# Editing an antibody Fv against a Hymenobacter sorting domain

The binder covered a strand face and neighbouring loops of a Hymenobacter secretion system C-terminal sorting domain-containing protein, a surface set with tyrosines, threonines and basic side chains. All structures and binding effects described here, however plausible, were computed rather than measured.

Target sequence: MELQQRSIQTEAYPNPTGRDATINFSVPRSGHVKVDVYNALGSYVTTLYDGDAKGGENNAVVLKGAQLPTGTYYYKVTSDGKTKTNRISLVK

Starting Fv: VH: QVQLVESGGGVVQPGRSLRLSCAASGFTFSSYSMHWVRQAPGKGLEWVALIRYDGSNKYYADSVKGRFTISRDNSKNTVYLQVNTLRAEDTALYYCARQESTYNNDVISGLAYWGQGTLVTVSS VL: QSVLTQPPSVSAAPGQMVTISCSGSSSNFRIAEISWYQHLPGTAPKLLIYDDNNRPSGIPDRFSGSKSGTSVTLGITGLQTGDEADYYCGTDELSTETFVFGGGTKLTVL

Predicted complex (target, then binder):
Amino acid sequence: MELQQRSIQTEAYPNPTGRDATINFSVPRSGHVKVDVYNALGSYVTTLYDGDAKGGENNAVVLKGAQLPTGTYYYKVTSDGKTKTNRISLVK
Amino acid sequence: QVQLVESGGGVVQPGRSLRLSCAASGFTFSSYSMHWVRQAPGKGLEWVALIRYDGSNKYYADSVKGRFTISRDNSKNTVYLQVNTLRAEDTALYYCARQESTYNNDVISGLAYWGQGTLVTVSS
Amino acid sequence: QSVLTQPPSVSAAPGQMVTISCSGSSSNFRIAEISWYQHLPGTAPKLLIYDDNNRPSGIPDRFSGSKSGTSVTLGITGLQTGDEADYYCGTDELSTETFVFGGGTKLTVL
């Protein structure tokens, strides 16, 4: 698991989701973190997190699906010049 | 000590079929999506197919759709590529590779572990 | 041409530095991360860079990745004759949920 030990870690559940999905993330070093959401066309949707996070600790934010169309979404976690992207399927 | 070992390659005539196998060890096979990648002589790497960790979804390059089928048997830690209606342009070294991603994440970080490849030669 | 465009070749002397570019569609690159591979003759491809700019364990720090807009680059400093190889970028093709490699770049160390 060499890739996982030195990078941003993130997962989302439930996925697929009928409404809301919880996004967990952790970063290897303390610093500023941003979680941005994009739709399937690559267009920006929203920012779920924009603030500091302590290295090694789990954090959680929620993608609220009530106001979003059914479809595929991507969230991107950015910290310390590093990035990690995941797919969430919203199926209402 | 992740290991991937491909087999099933050989010299065959156009229009024939082969089944390629990739035996995996050293990791929890059923947790990882698996890929086939090939390289024809004098050409670059060409992605061929992937199968999700649980077998639920399969995806193919346009060049092989309808002719190739990827499958897996998690009880045998093996991924397969059925290569049907072979053409001269399918001549290549076929690699098996393990997808690297976070747990439930389908977005690919990279292909970190590869086998040595199995050679398919389509010759008339 | 492939979705991912790379120069067909680059060259430099031992000890020098090169960069290898990879470019693709802006909508895909905004979301998907890029990985880089070294392919030495007679061996399996080797992952050099994942998630745009991370090195796997065992990859020397003279290999680096960067991403700006729709373009990513692999940087190699302190070139050695053993670095002579083909180099590929790879990424998700998000619209089809498939994967794609660039056409490859042959590095010659003179």
């Amino acid at each position: 698991m060499e890739l996982q030990q030195r990078s941003i870690q993130t997962e989302a559940y439930p996925n697929p989701t009928g409404r809301d999905a919880t996004i967990n993330f952790s970063v290897p070093r303390s610093g500023h973190v941003k979680v941005d959401v994009y739709n399937a066309l690559g267009s920006y949707v929203t920012t779920l997190y924009d603030g500091d996070a302590k290295g090694g600790e789990n954090n959680a934010v929620v993608l609220k699906g009530a106001q979003l169309p059914t479809g595929t979404y991507y969230y991107k976690v950015t910290s310390d010049g590093k990035t990690k992207t995941n797919r969430i399927s919203l199926v209402k | 000590q992740v290991q991937l070992v491909e087999s099933g390659g050989g010299v065959v005539q156009p229009g024939r079929s082969l089944r390629l196998s990739c035996a995996a060890s050293g990791f929890t096979f059923s947790s990882y999506s698996m890929h086939w990648v090939r390289q024809a002589p004098g050409k670059g790497l060409e992605w061929v197919a992937l199968i999700r960790y649980d077998g639920s979804n399969k995806y193919y390059a346009d060049s092989v759709k309808g002719r190739f089928t990827i499958s897996r048997d998690n009880s045998k830690n093996t991924v397969y590529l059925q290569v049907n209606t072979l053409r001269a342009e399918d001549t290549a070294l076929y690699y098996c590779a393990r997808q690297e991603s976070t747990y439930n994440n389908d977005v690919i970080s990279g292909l970190a572990y590869w086998g040595q490849g199995t050679l398919v030669t389509v010759s008339s | 041409q492939s979705v991912l465009t790379q120069p067909p070749s680059v060259s430099a002397a031992p000890g020098q530095m090169v960069t290898i570019s990879c470019s693709g569609s802006s909508s895909n690159f905004r979301i998907a991360e890029i990985s880089w591979y070294q392919h030495l003759p007679g061996t399996a491809p080797k992952l050099l860079i994942y998630d745009d700019n991370n090195r796997p364990s065992g990859i020397p720090d003279r290999f680096s990745g960067s991403k700006s807009g729709t373009s990513v680059t692999l940087g190699i400093t302190g070139l050695q004759t053993g670095d002579e190889a083909d180099y590929y970028c790879g990424t998700d093709e998000l619209s089809t949920e498939t994967f794609v490699f660039g056409g490859g770049t042959k590095l010659t160390v003179l």

Binder residues are marked HC (heavy chain) or LC (light chain), and unmarked residues belong to the target. Numbering runs sequentially along each chain and follows no antibody scheme. The reference was the best design so far, initially the starting Fv.

## Step 1

LC p.Leu94Ser replaced a CDR-L3 leucine that rested against target Tyr74. The substitution greatly reduced predicted affinity, and the reference stood. No reliable binding mode emerged. Serine was probably too small and polar to cover the aromatic ring.

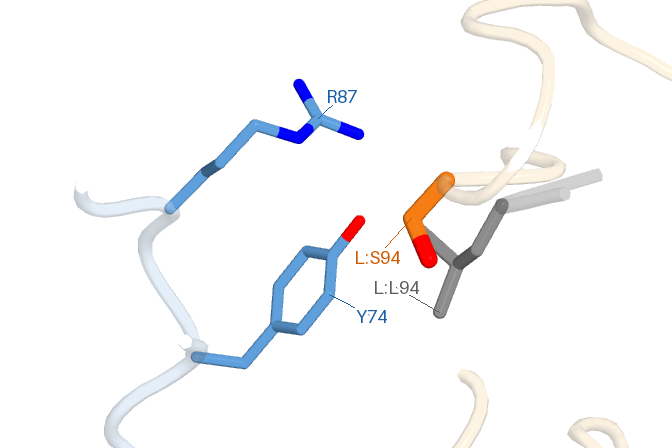
LC p.Leu94Ser overlaid on the reference pose, with the old side chain gray, the new one orange, and target Tyr74 and Arg87 blue. Dashes in these pictures mark polar contacts in a single prediction; some don't hold up in repeat predictions, and the text doesn't count them.

## Step 2

HC p.Tyr32Leu + HC p.Ser101Tyr + LC p.Tyr50Val changed two HC residues without steady contacts and a framework tyrosine lying against target Leu3. The combination was worth a look because it severely impaired modelled binding, and it was dropped. The Fv could not be placed with confidence. Lost cover for Leu3 or new bulk in CDR-H3 may have been responsible.

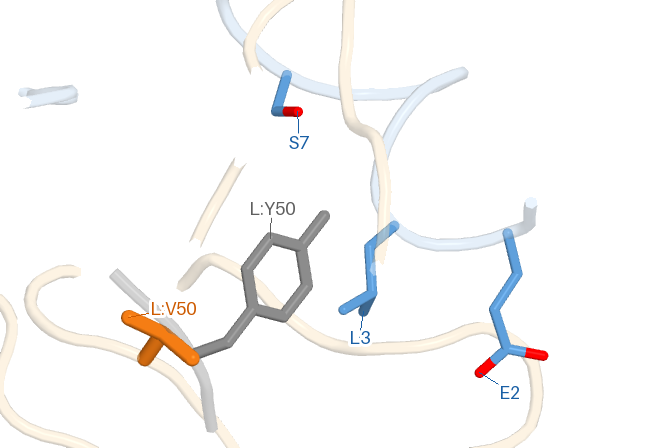
LC p.Tyr50Val overlaid on the reference pose, with target Glu2, Leu3 and Ser7.

## Step 3

The binder was altered by LC p.Asp92Glu, at a CDR-L3 aspartate with no steady target contact. Its predicted grip tightened, and this design became the reference.

LC Glu92 formed a salt bridge with target Arg87, presumably because the extra methylene brought the carboxylate within reach. HC Asp106 moved its own bridge from Arg87 to Lys84, which LC Asp51 released, and HC Asn105 gained a backbone hydrogen bond with Arg87.

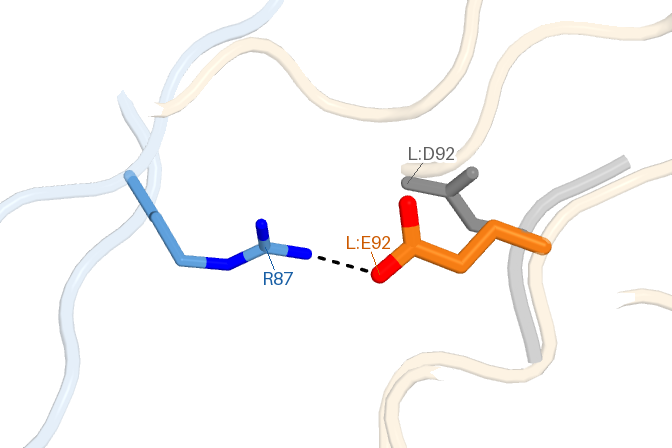
LC p.Asp92Glu with target Arg87.

## Step 4

In HC p.Asn105Ser + HC p.Ser109Asn + LC p.Glu97Tyr, the asparagine had shared a backbone hydrogen bond with target Arg87, the serine had bonded to Lys84, and the glutamate had leaned on Arg87. Note re this trio: it weakened predicted affinity and was not kept.

LC Tyr97 still lay against Arg87, but HC Ser105 only grazed Thr85 and Asn86, and HC Asn109 hardly met Lys84. HC Val107 also lost a backbone bond with Thr85, so thinner hydrogen bonding along CDR-H3 was the likely cost.

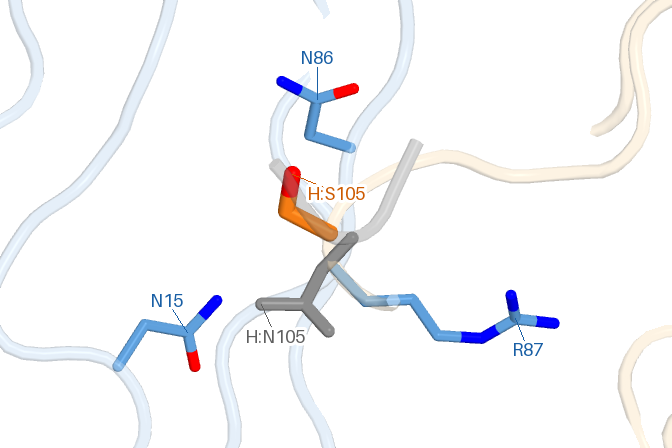
HC p.Asn105Ser with target Asn15, Asn86 and Arg87.

## Step 5

Before HC p.Asn104Leu + LC p.Arg30Leu + LC p.Asn54His, HC Asn104 had no steady partner, LC Arg30 lay along target Tyr38 and bonded to the Gly42 backbone, and LC Asn54 bonded to Lys82. With these edits in place, computed binding was far weaker than for the reference, which stayed.

HC Leu104 found no partner, LC Leu30 made only a backbone bond to Lys76, and LC His54 touched Lys82 without the hydrogen bond. Losing arginine's reach and donor groups plausibly hurt, though its share was not isolated.

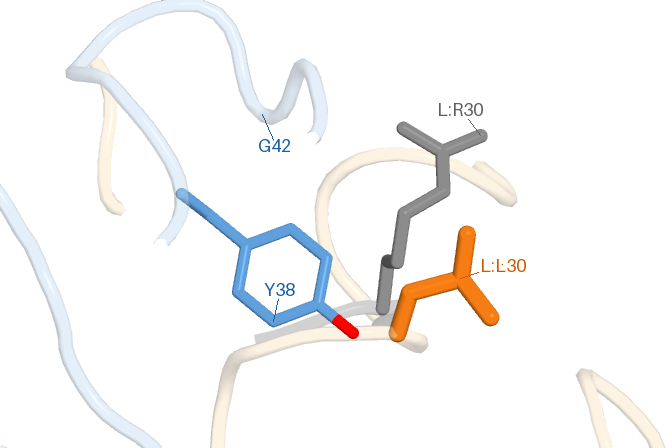
LC p.Arg30Leu with target Tyr38 and Gly42.

## Step 6

HC p.Asn105Ser + HC p.Ser109Thr + LC p.Ala32Asp changed the CDR-H3 residues bonded to target Arg87 and Lys84, plus an alanine without steady contact. The substitutions sharply reduced predicted affinity and were discarded. No dependable pose remained to explain why. Disturbed CDR-H3 bonds or a new charge within CDR-L1 could have contributed.

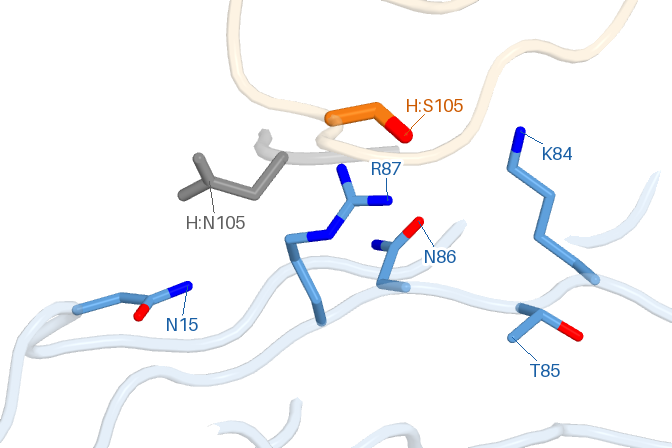
HC p.Asn105Ser overlaid on the reference pose, with target Lys84, Thr85, Asn86 and Arg87.

## Step 7

Of the residues changed by HC p.Asn104Asp + LC p.Glu92Gly + LC p.Thr98Ser, only LC Glu92 had a steady contact, its bridge to target Arg87. The set merited a look because it badly impaired predicted binding, leaving the reference unchanged.

None of the new residues engaged the target, and LC Glu33 lost a hydrogen bond to Thr85. LC Glu97 picked up a bridge to Arg87, apparently too little compensation. Glycine may also have made CDR-L3 more flexible.

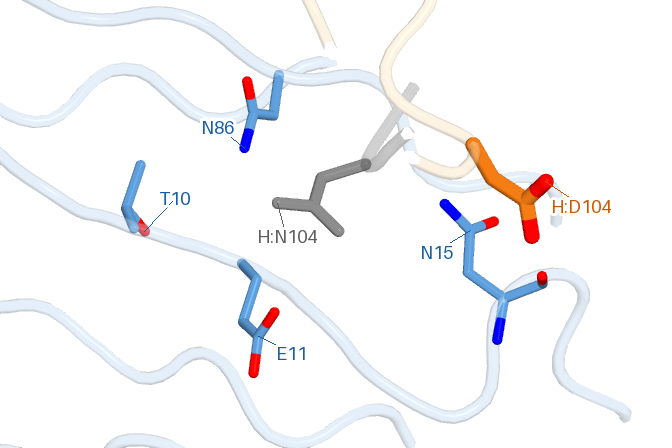
HC p.Asn104Asp with target Thr10, Glu11, Asn15 and Asn86.

## Step 8

The binder was altered by LC p.Ile31Thr + LC p.Asp52Tyr + LC p.Asn54Gln. The isoleucine had nestled among target Tyr38, Gly42 and Tyr74, its backbone bonding to Lys76 and Thr85. The aspartate had brushed Thr83, and the asparagine had bonded to Lys82. The modelled grip loosened greatly, and the edits were dropped.

The variant had no well-defined placement. A smaller, polar threonine probably suited the aromatic patch poorly, although the other edits could not be cleared.

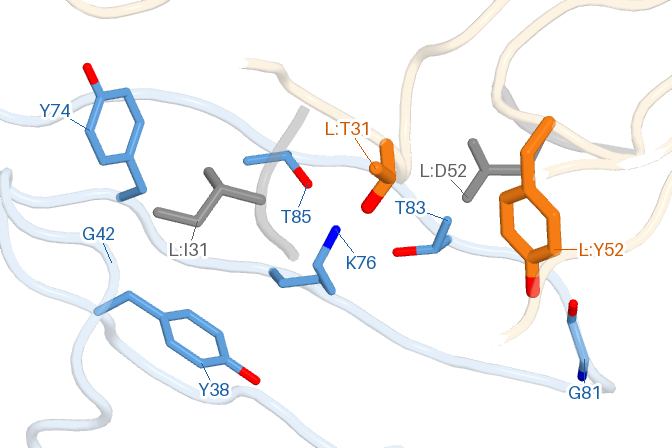
LC p.Ile31Thr + LC p.Asp52Tyr overlaid on the reference pose, with target Tyr38, Gly42, Tyr74 and Thr83.

## Step 9

HC p.Glu100Leu replaced a CDR-H3 glutamate that lacked steady target contact. Note re this edit: it improved predicted affinity and joined LC Glu92 in the reference.

The leucine made no steady contact either, so the effect seemed indirect, perhaps through loop shape. The HC Asn104 backbone gained a bond to target Asn86. HC Asn105 traded its Arg87 bond for one to the Thr85 backbone and settled against Asn86, while HC Asp106 lost its Lys84 bridge and a bond to Asn86.

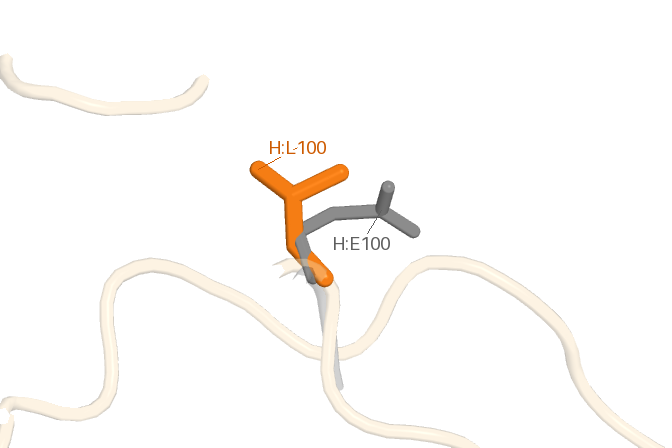
HC p.Glu100Leu, with no target residue near enough to draw.

## Step 10

LC p.Arg30Gly removed a CDR-L1 side chain that bonded to the backbone of target Gly42. With glycine in place, predicted binding was weaker than for the reference, which was retained.

LC Gly30 only skimmed Lys76, and neighbouring LC Ile31 lost its packing against Gly42 and Tyr74. The arginine therefore seemed to help seat the loop on the aromatic patch.

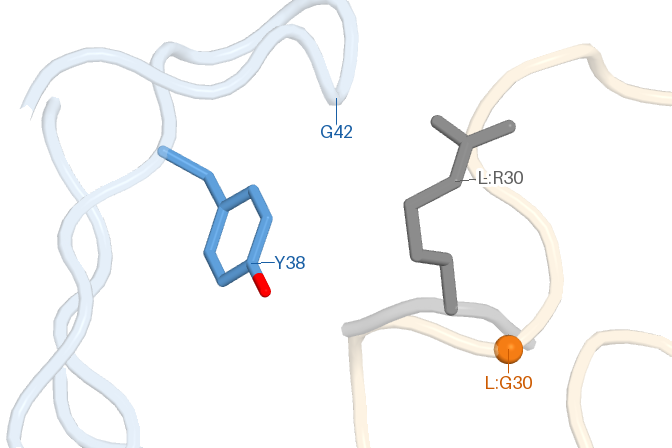
LC p.Arg30Gly with target Tyr38 and Gly42.

## Step 11

LC p.Glu33Leu replaced a CDR-L1 glutamate that formed a salt bridge with target Lys76, bonded to Thr83 and Thr85, and lay across both threonines and Lys84. The substitution was roughly neutral for predicted affinity and was not adopted.

Leucine kept the packing against Lys84 and Thr85, while hydrogen bonds elsewhere were both gained and lost. The glutamate's polar contacts may have only just repaid the cost of stripping water from its charge.

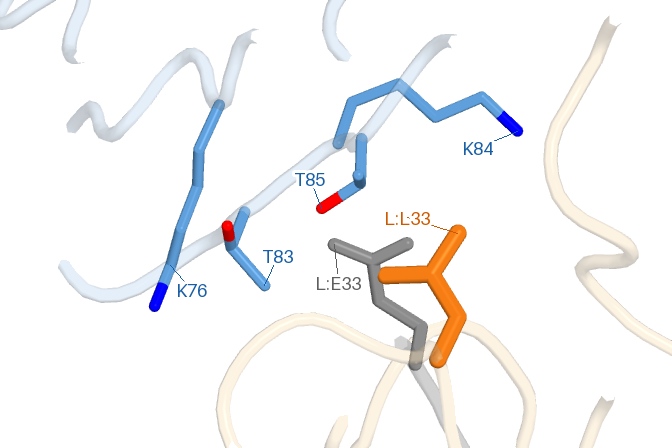
LC p.Glu33Leu with target Lys76, Thr83, Lys84 and Thr85.

## Step 12

HC p.Asn104His changed a CDR-H3 residue that by now touched and hydrogen-bonded to target Glu11, with its backbone bonded to Asn86. The edit was worth a look because it hardly moved computed binding, so the reference held. Histidine reproduced the same contacts, suggesting that its ring could stand in for the amide.

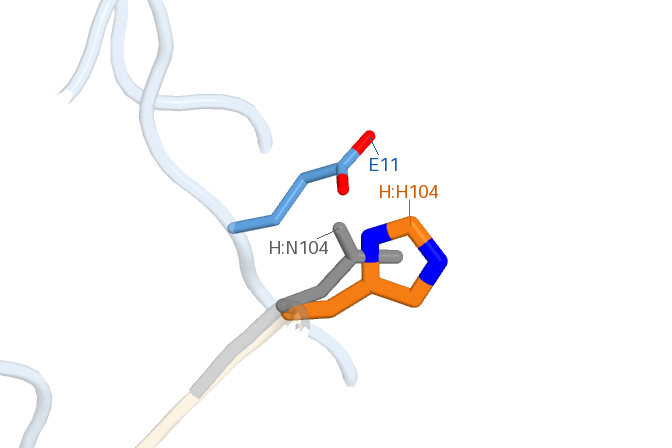
HC p.Asn104His with target Glu11.

## Step 13

The binder was altered by LC p.Ile31Phe + LC p.Leu94Val + LC p.Glu97Tyr. The isoleucine had covered target Tyr38, Gly42 and Tyr74, the leucine had met Tyr74 through packing and a backbone bond, and the glutamate had bridged to Arg87. The predicted grip loosened drastically, and nothing was carried forward.

No trustworthy pose was found. Reshaping both aliphatic partners of Tyr74 may have spoiled the fit, and tyrosine could not supply the charge that paired with Arg87.

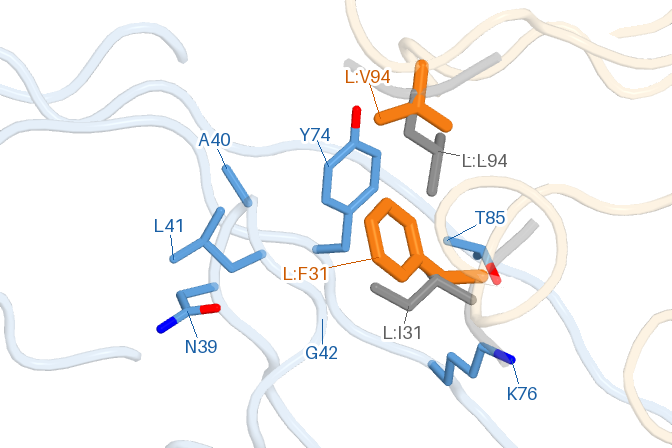
LC p.Ile31Phe + LC p.Leu94Val with target Gly42, Tyr74, Lys76 and Thr85.

## Step 14

HC p.Asn104His + LC p.Glu33Leu + LC p.Asn54Leu revisited the partners of target Glu11 and of Lys76 and Thr85, and replaced the CDR-L2 asparagine bonded to Lys82. Note re this combination: it improved predicted affinity, and all three edits entered the reference.

HC His104 kept the Glu11 and Asn86 contacts, LC Leu33 rested on Thr85, and LC Leu54 lay against Gln5 and Lys82. HC Asp106 regained its Arg87 bridge, and HC Asn105 shifted to Thr10 and Lys84. Since the first two edits had been neutral singly, LC Leu54 meeting the aliphatic stems of its partners was a plausible cause, but it was never tested alone and the edits may have cooperated.

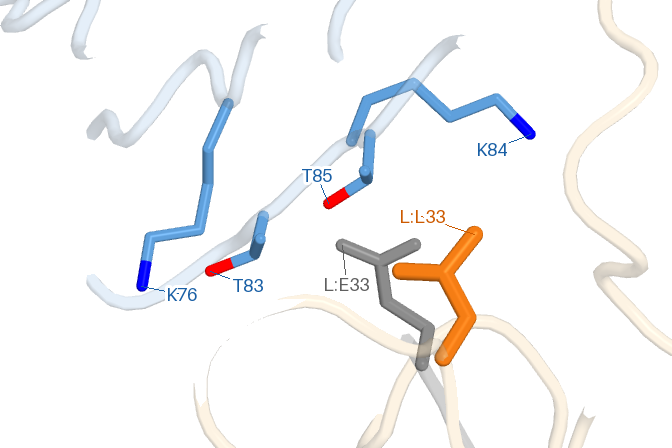
LC p.Glu33Leu with target Lys76, Thr83, Lys84 and Thr85.

## Step 15

LC p.Leu94Phe enlarged the residue that sat against target Tyr74 and bonded to it through the backbone. With phenylalanine in place, modelled binding was weaker than for the reference, so leucine stayed.

The ring still touched Tyr74, but the backbone bond disappeared, as did the bond from HC Ser109 to Lys84. Together with step 1, this suggested that the site needed leucine's size and shape as well as hydrophobicity.

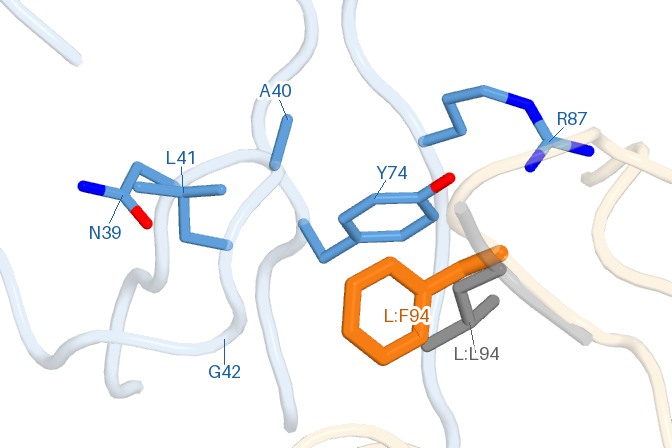
LC p.Leu94Phe with target Leu41, Gly42, Tyr74 and Arg87.

## Step 16

HC p.Ser101Thr added a methyl group to a CDR-H3 residue that scarcely reached target Gln4. The substitution was about neutral for predicted affinity and was left out. Threonine made only glancing contact with Gln4 and Lys84, probably too little to matter.

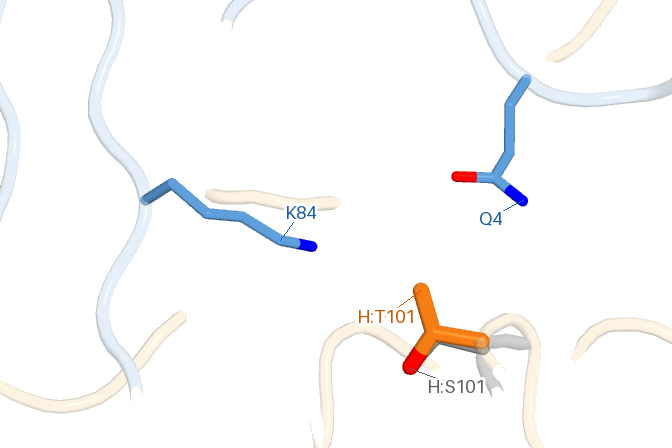
HC p.Ser101Thr with target Gln4 and Lys84.

## The resulting design

The best design came from step 14 and carried HC p.Glu100Leu + HC p.Asn104His + LC p.Glu33Leu + LC p.Asn54Leu + LC p.Asp92Glu. Its interface was modelled with confidence, and its predicted binding was far better than that of the starting Fv.

Final Fv: VH: QVQLVESGGGVVQPGRSLRLSCAASGFTFSSYSMHWVRQAPGKGLEWVALIRYDGSNKYYADSVKGRFTISRDNSKNTVYLQVNTLRAEDTALYYCARQLSTYHNDVISGLAYWGQGTLVTVSS VL: QSVLTQPPSVSAAPGQMVTISCSGSSSNFRIALISWYQHLPGTAPKLLIYDDNLRPSGIPDRFSGSKSGTSVTLGITGLQTGDEADYYCGTEELSTETFVFGGGTKLTVL

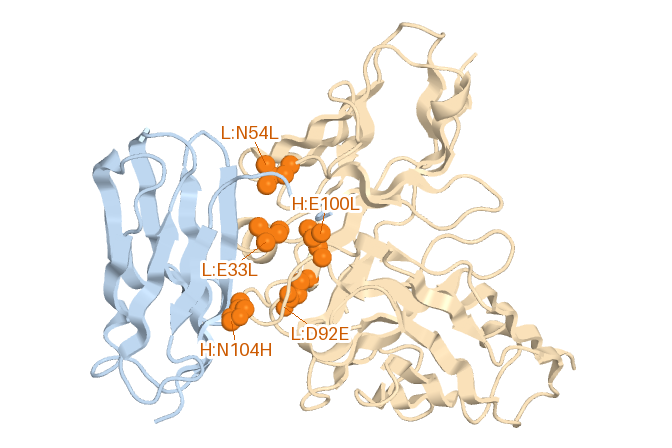
The whole final complex, with the target pale blue, the binder pale orange and the changed side chains as orange spheres.

## What this target wanted

At the patch formed by target Tyr38, Gly42 and Tyr74, the predictions favored the medium aliphatic side chains of LC Ile31 and LC Leu94, supported by LC Arg30. Around Arg87 they favored acids, namely a glutamate long enough to reach from LC position 92, alongside HC Asp106 and LC Glu97.

Along the strand from Lys84 to Arg87, the favored design combined packing by HC Val107 with polar HC Asn105, HC Ser109 and LC Asp51. Asparagine or histidine at HC position 104 served Glu11, and glutamate or leucine at LC position 33 served Thr85. Leucine was preferred to glutamate at HC position 100 and, in combination, suited LC position 54 beside Gln5 and Lys82.

The predictions argued against serine or phenylalanine at LC position 94 and against stripping the side chain from LC Arg30. On the weaker evidence of combined edits, they also discouraged removing the acids facing Arg87 or replacing LC Ile31, LC Tyr50, HC Asn105 or HC Ser109.